# Shaping a helical minibinder for an ArsR-type protein

Target, an HTH arsR-type domain-containing protein: MGKYDPAIQEIFHALADPTRCAIVAALGQGPCTVSMLAEPFQMALPSLMKHLAVLERSGVVRSHKQGRIRTCELVPARLEQAEQWLAAQRAVWEARADRMVAFVETLHRQEQAHGRGRR

Starting binder, 92 residues: MSLASELREIFRRFRIVLKELESSSGDPDDAKEVFRKIIREFREVFDRYGDSGNEEFREFAEDLIDDMYFLFSPALILYAARRARRRRRRRR

The two are predicted to dock like this:
């Protein structure tokens, strides 16, 4: 099935936090240095780095150090991967929903056959 | 309205809720309320039909409800991530 996929699970874990969603939003406007990210959140650098580590582990964010400057950027393909996974799970559910309706229609025909004389 | 027609309508509304979350439209609190109503209505239909003693229907319905919860939670997470980006763009 797709319910247990460690890569997908890590993406949703990383995104299940308002602060990390805000970091993703900021990076959606383009790459930012760690210093640029720290200013709008007004949080201690260790706390920001903890959130960035979670985002990097999931692959949603990547960073690159050039000299003394670390620049972070969004990896949009990782978000697209999560959305594609969800769409696939939706399609599975829709097929099952269709089967349930068909099953119910079969039961109705059986009940109509038995109950016709009583009505 | 037949049982099949009631189920089709319930499932149609769930598809709409998911589509709205995917398109980043609407209010997430409204989506949660609509989802709760959809589940409640599905359980009510299940209770009415389950009185017939059909165990296969009950198992199928319970599994399908579990799948709906399994879909809804990730959809909200992705919605929140996309919504945060939209709010930031507006305040540029």

The site centers on a helical stretch of the target from Ala82 to Leu107, where nonpolar Trp93, Met100, Phe103 and Val104 lie among charged residues such as Arg90, Arg96 and Glu105. The binder's helices 1 and 3 cover this stretch, helix 2 touches it, and helix 3 continues past the target's Phe12 to Ala25. All structures and binding outcomes here are predictions from modeled interfaces, not measurements.

Each candidate is made from, and compared with, the working design, which is the best so far. Mutations always refer to the binder.

## Along the target's main helical stretch

Q: The binder's Asp63, in helix 3, forms a salt bridge with the target's Arg96. What does D63P do?

A: Predicted affinity is about the same, so the mutation is not kept. Pro63 only grazes Arg96. Proline has no charge and usually strains a helix, so the tie suggests this salt bridge contributes little.

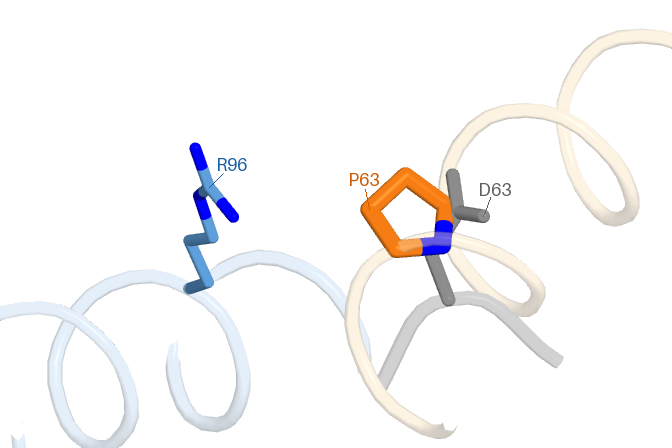
D63P beside the target's Arg96, with the old side chain in gray, the new one in orange and target residues in blue. Each close-up shows one of several predicted models, with close polar atoms joined by dashes; only those that persist from model to model count as bonds in the text.

Q: In helix 1, the binder's Ala4 rests against the target's Glu105. How does A4V fare?

A: It runs level with the working design in silico and is set aside. Val4 reaches the target's Val104 as well, but this extra nonpolar contact, at the edge of the site, apparently adds little.

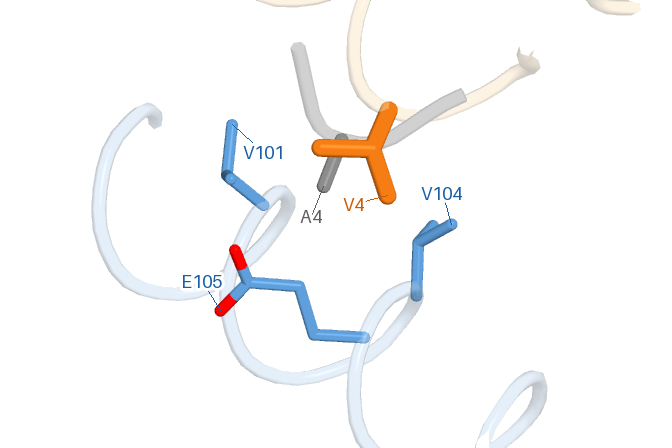
A4V with the target's Val101, Val104 and Glu105.

Q: The binder's Phe11 lies against the target's Trp93, Ala97 and Val101, Ile77 meets Phe12, Leu15 and Ala16, and the terminal Arg92 brushes Gln29. What follows from F11L, I77A and R92Q together?

A: This candidate underperforms in silico and is dropped. Leu11 no longer reaches Val101, Ala77 trades isoleucine's partners for the target's Cys21, and Gln92 has no steady partner. Shrinking two hydrophobic side chains probably loosens the packing, though no single mutation can be blamed.

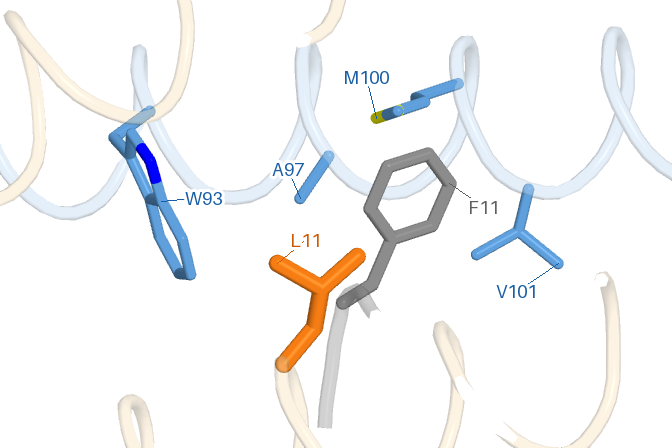
F11L with the target's Trp93, Ala97, Met100 and Val101.

Q: Tyr49, in the binder's helix 2, leans on the target's Leu107. Does Y49M change anything?

A: Expected affinity holds steady, and tyrosine stays. Met49 hardly reaches Leu107, and the binder's Glu56 and Phe60 lose touch with the target's Phe103. This end of the site seems to tolerate some loosening.

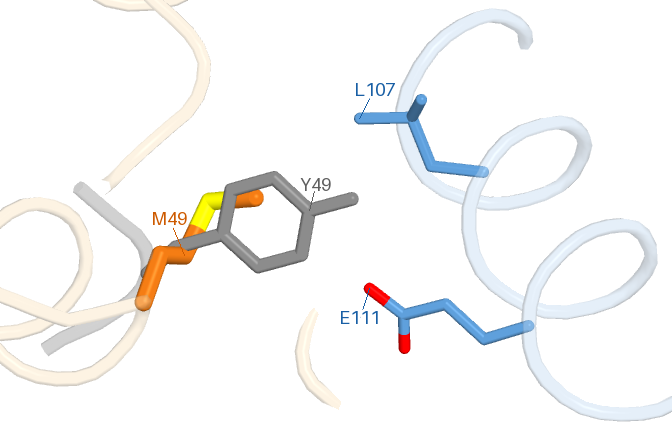
Y49M with the target's Leu107 and Glu111.

Q: The binder's Phe14 contacts the target's Trp93, Phe57 covers Met100, Phe103 and Val104, and Arg82 pairs with Glu83. What happens with F14Q, F57Q and R82F?

A: The combination is expected to reduce affinity sharply and is discarded. No reliable bound arrangement emerges, so new contacts cannot be described. Putting polar glutamines against a hydrophobic surface while removing a salt bridge is a plausible cause, but the effects cannot be separated.

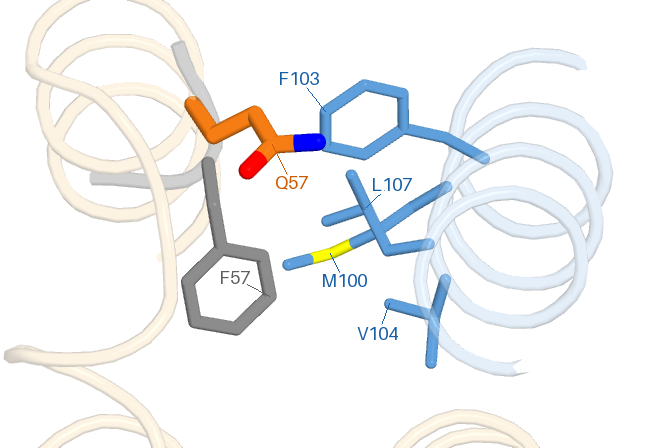
F57Q, with the candidate laid onto the earlier design's pose, near the target's Met100, Phe103, Val104 and Leu107.

Q: The binder's Ala61, in helix 3, just brushes the target's Met100. What comes of A61N?

A: The two designs are comparable in silico, so alanine remains. Asn61 is just as marginal a neighbor of Met100, which may explain why its polarity costs nothing evident.

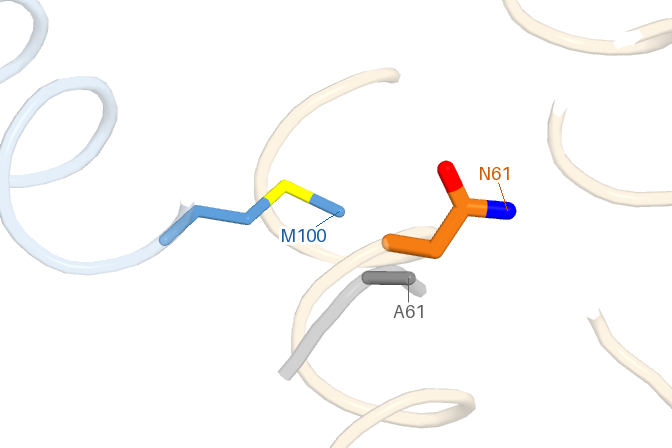
A61N beside the target's Met100.

## Around the target's Trp85 and Arg90, and the flanking contacts

Q: Midway along helix 3, the binder's Phe70 touches the target's Lys3, Trp85 and Gln89. Where does F70L leave the design?

A: Predicted binding is essentially unchanged, and the candidate is not adopted. Leu70 keeps only a glancing contact with Trp85, so the aromatic ring appears dispensable.

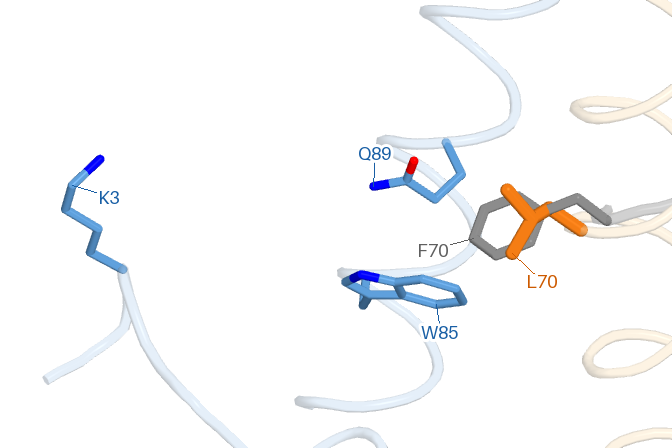
F70L with the target's Lys3, Trp85 and Gln89.

Q: The binder's Leu7 sits on the target's Met100 and Val104, Phe57 on those and Phe103, and Arg85 on Ala25. What is the effect of L7F, F57H and R85Y?

A: Together they match the working design in silico, and none is kept. Phe7 retains leucine's partners, His57 shifts to Phe103 and Leu107, and Tyr85 merely skims the target's Pro76. The binder's Arg15 gains a salt bridge to the target's Glu94, while Asp63 loses its own. Gains and losses may cancel.

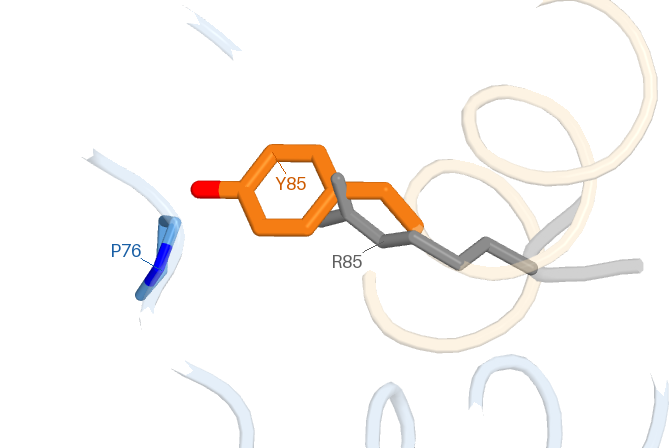
R85Y near the target's Pro76, with the old binder laid onto the new pose.

Q: Lys19, in the binder's helix 1, makes only faint contact with the target's Arg90. What does K19D bring?

A: It is expected to enhance affinity, and this candidate becomes the working design. Asp19 forms a salt bridge with Arg90, which already pairs with the binder's Glu22. Replacing a like charge with an opposite one probably turns repulsion into attraction. The binder's Arg15 and Leu78 also pick up the target's Trp93 and Leu86, respectively.

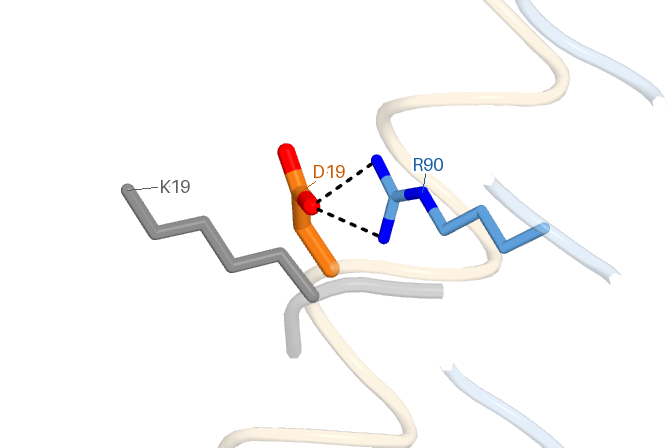
K19D beside the target's Arg90.

Q: The binder's Arg8 touches the target's Val101 and pairs with Glu105, Glu41 in helix 2 has no steady target contact, and Phe70 now rests on Trp85 and Gln89. How do R8K, E41D and F70L perform?

A: Computed affinity hardly moves, so all three are left behind. Lys8 preserves arginine's contacts, Asp41 stays clear of the target, and Leu70 grazes Lys3 and Trp85. The result fits two charge-preserving swaps and a mutation already tolerated alone.

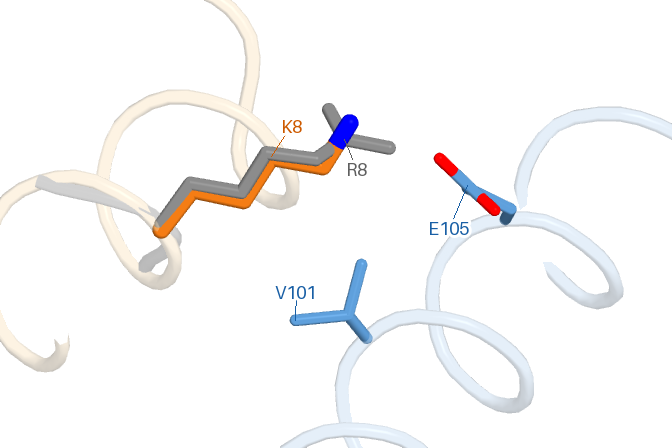
R8K with the target's Val101 and Glu105.

Q: In the binder's helix 3, Phe60 meets the target's Arg99, Met100 and Phe103, Phe70 meets Trp85 and Gln89, and the binder's own Arg90 has no steady partner. What about F60L, F70T and R90E?

A: The candidate outperforms the working design in silico, and all three mutations carry forward. Leu60 settles against Arg96 and Met100, Thr70 touches Trp85, and Glu90 remains unengaged. The binder's Asn54 now reaches Phe103, and its Asp63 lies closer against Arg96. Smaller side chains may let the helix seat better, but no mutation can be credited individually.

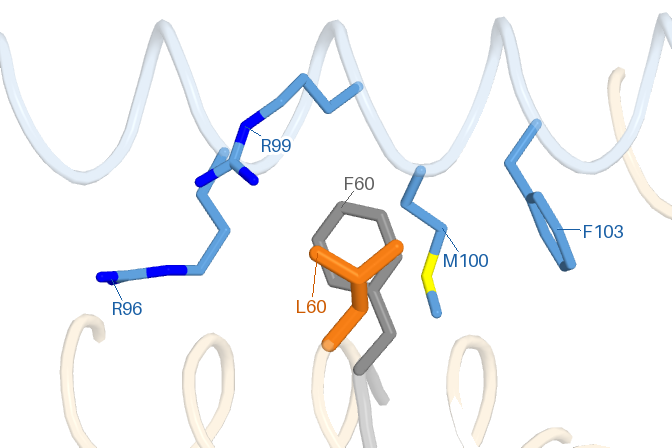
F60L with the target's Arg96, Arg99, Met100 and Phe103.

## Near the target's Cys21, and the binder's periphery

Q: Toward the far end of helix 3, the binder's Ala81 scarcely reaches the target's Cys21. What does A81L do?

A: Predicted affinity is enhanced, and Leu81 joins the working design. It nestles among the target's Leu15, Cys21, Val24 and Leu79. Leucine suits a helix and probably fills a hydrophobic hollow that alanine leaves mostly empty.

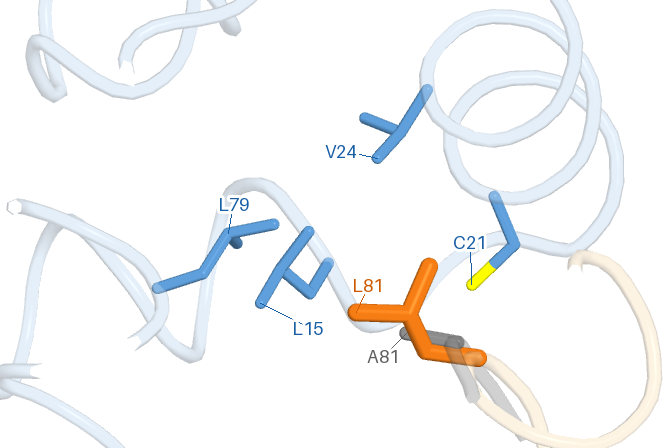
A81L with the target's Leu15, Cys21, Val24 and Leu79.

Q: The binder's Asp51 sits in the loop between helices 2 and 3, without lasting target contact. Does D51R matter?

A: It makes no appreciable difference in silico and is not retained. Arg51 finds no partner either, so the reversed charge presumably has little to act on.

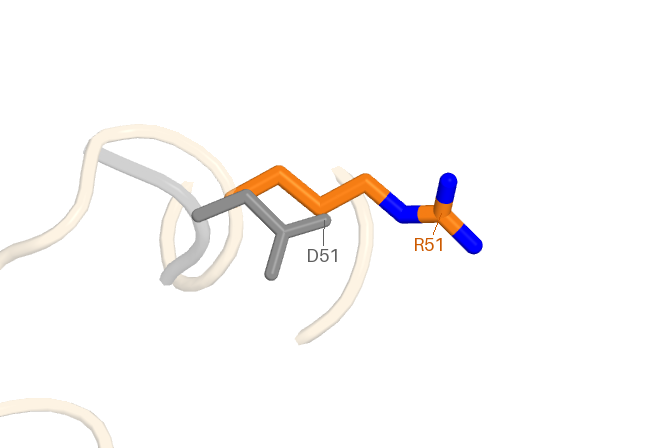
D51R, with no target residue close enough to be drawn.

Q: The binder's Asp19 pairs with the target's Arg90, Glu56 touches Phe103, and Leu81 contacts Leu15, Cys21, Val24 and Leu79. How do D19W, E56D and L81I turn out?

A: They are expected to reduce affinity, and the working design stands. Trp19 has no steady target contact, Asp56 still touches Phe103, and Ile81 keeps Leu15 and Cys21 but misses Val24 and Leu79. The lost salt bridge and the poorer reach of branched isoleucine are both likely contributors, in unknown proportions.

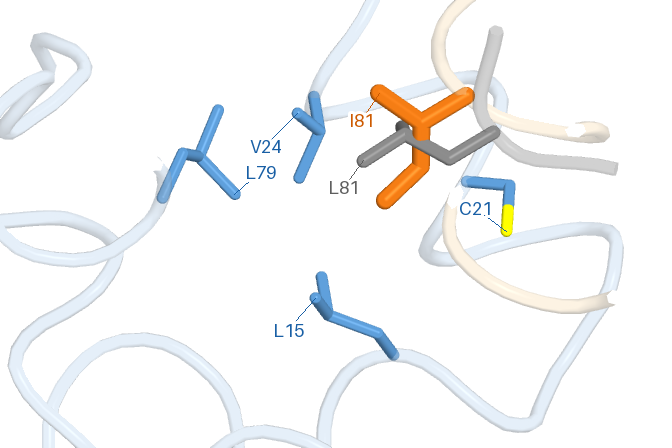
L81I with the target's Leu15, Cys21, Val24 and Leu79.

## Beside the target's Phe103, Arg96 and Trp93

Q: Near the start of helix 3, the binder's Glu56 lies against the target's Phe103. What results from E56R?

A: The candidate ties in silico, and glutamate stays. Arg56 also rests on Phe103, suggesting that this contact uses the side chain's carbon stem and depends little on charge.

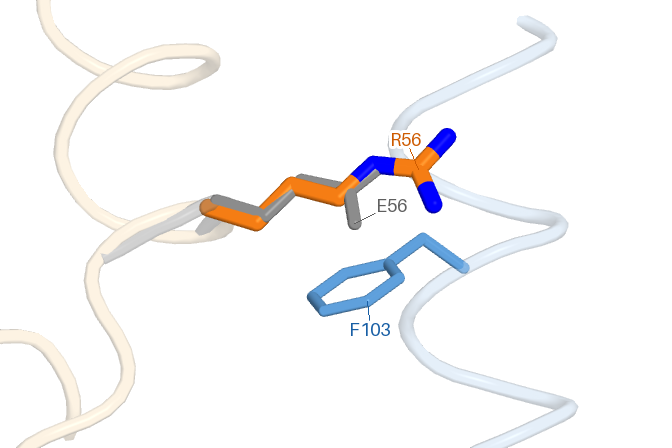
E56R beside the target's Phe103.

Q: The binder's Asp63 now both presses against the target's Arg96 and forms a salt bridge with it. How does D63N compare?

A: Expected affinity is much the same, so the mutation is passed over. Asn63 keeps the packing without the salt bridge. As with proline, the charge seems optional, perhaps because the binder's Asp67 also pairs with Arg96.

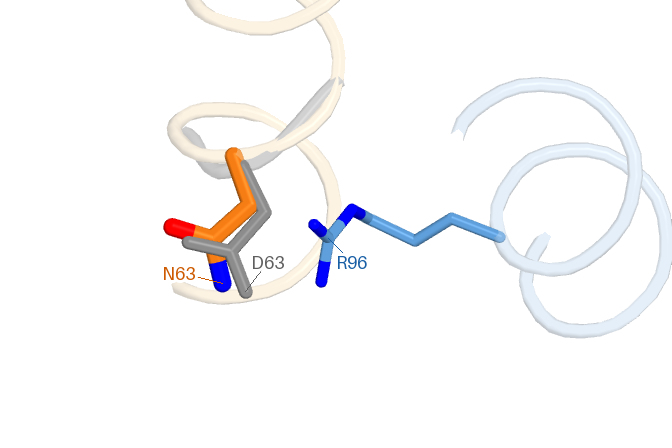
D63N beside the target's Arg96.

Q: In the working design, Phe11 spans the target's Trp93, Ala97, Met100 and Val101. What does F11Y do?

A: It neither outperforms nor underperforms in silico, and phenylalanine is retained. Tyr11 loses Met100 but keeps the other contacts, so the ring probably does most of the work and the hydroxyl is accommodated.

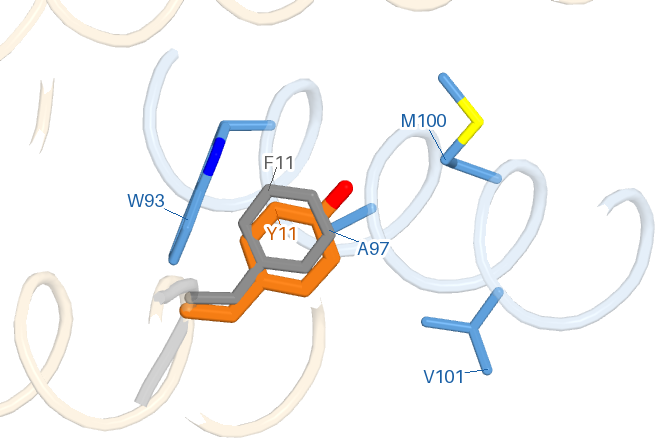
F11Y with the target's Trp93, Ala97, Met100 and Val101.

## The interface as a whole

The best design overall carries K19D, F60L, F70T, A81L and R90E. It outperforms the starting binder by a wide margin in silico, and its interface is predicted with confidence.

Final binder: MSLASELREIFRRFRIVLDELESSSGDPDDAKEVFRKIIREFREVFDRYGDSGNEEFRELAEDLIDDMYTLFSPALILYALRRARRRRRERR

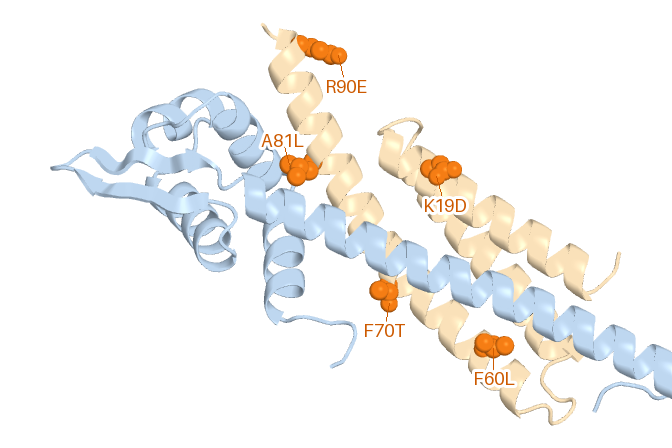
The final complex, with the target in pale blue, the binder in pale orange and side chains that differ from the start as orange spheres.

The predictions favor a hydrophobic face against the target's Trp93, Ala97, Met100, Phe103 and Val104, supplied by the binder's Leu7, Phe11, Phe14, Phe57, Leu60, Leu64 and Leu71. Either phenylalanine or tyrosine serves at position 11. Farther along, the binder's Ile77 and Leu78 cover the target's Phe12. The clearest individual gains in predicted affinity come from leucine at binder position 81, among the target's Leu15, Cys21, Val24 and Leu79, and aspartate at 19, facing the target's Arg90.

Binder position 70 needs no aromatic ring, position 8 appears to accept either arginine or lysine, and positions 4, 49, 51, 56, 61 and 63 tolerate the substitutions tried. The predictions argue against lysine facing the target's Arg90. On the less specific evidence of combined mutations, they also discourage shrinking binder residues 11 and 77 together, placing glutamines at 14 and 57 while removing Arg82, and giving up both Asp19 and Leu81.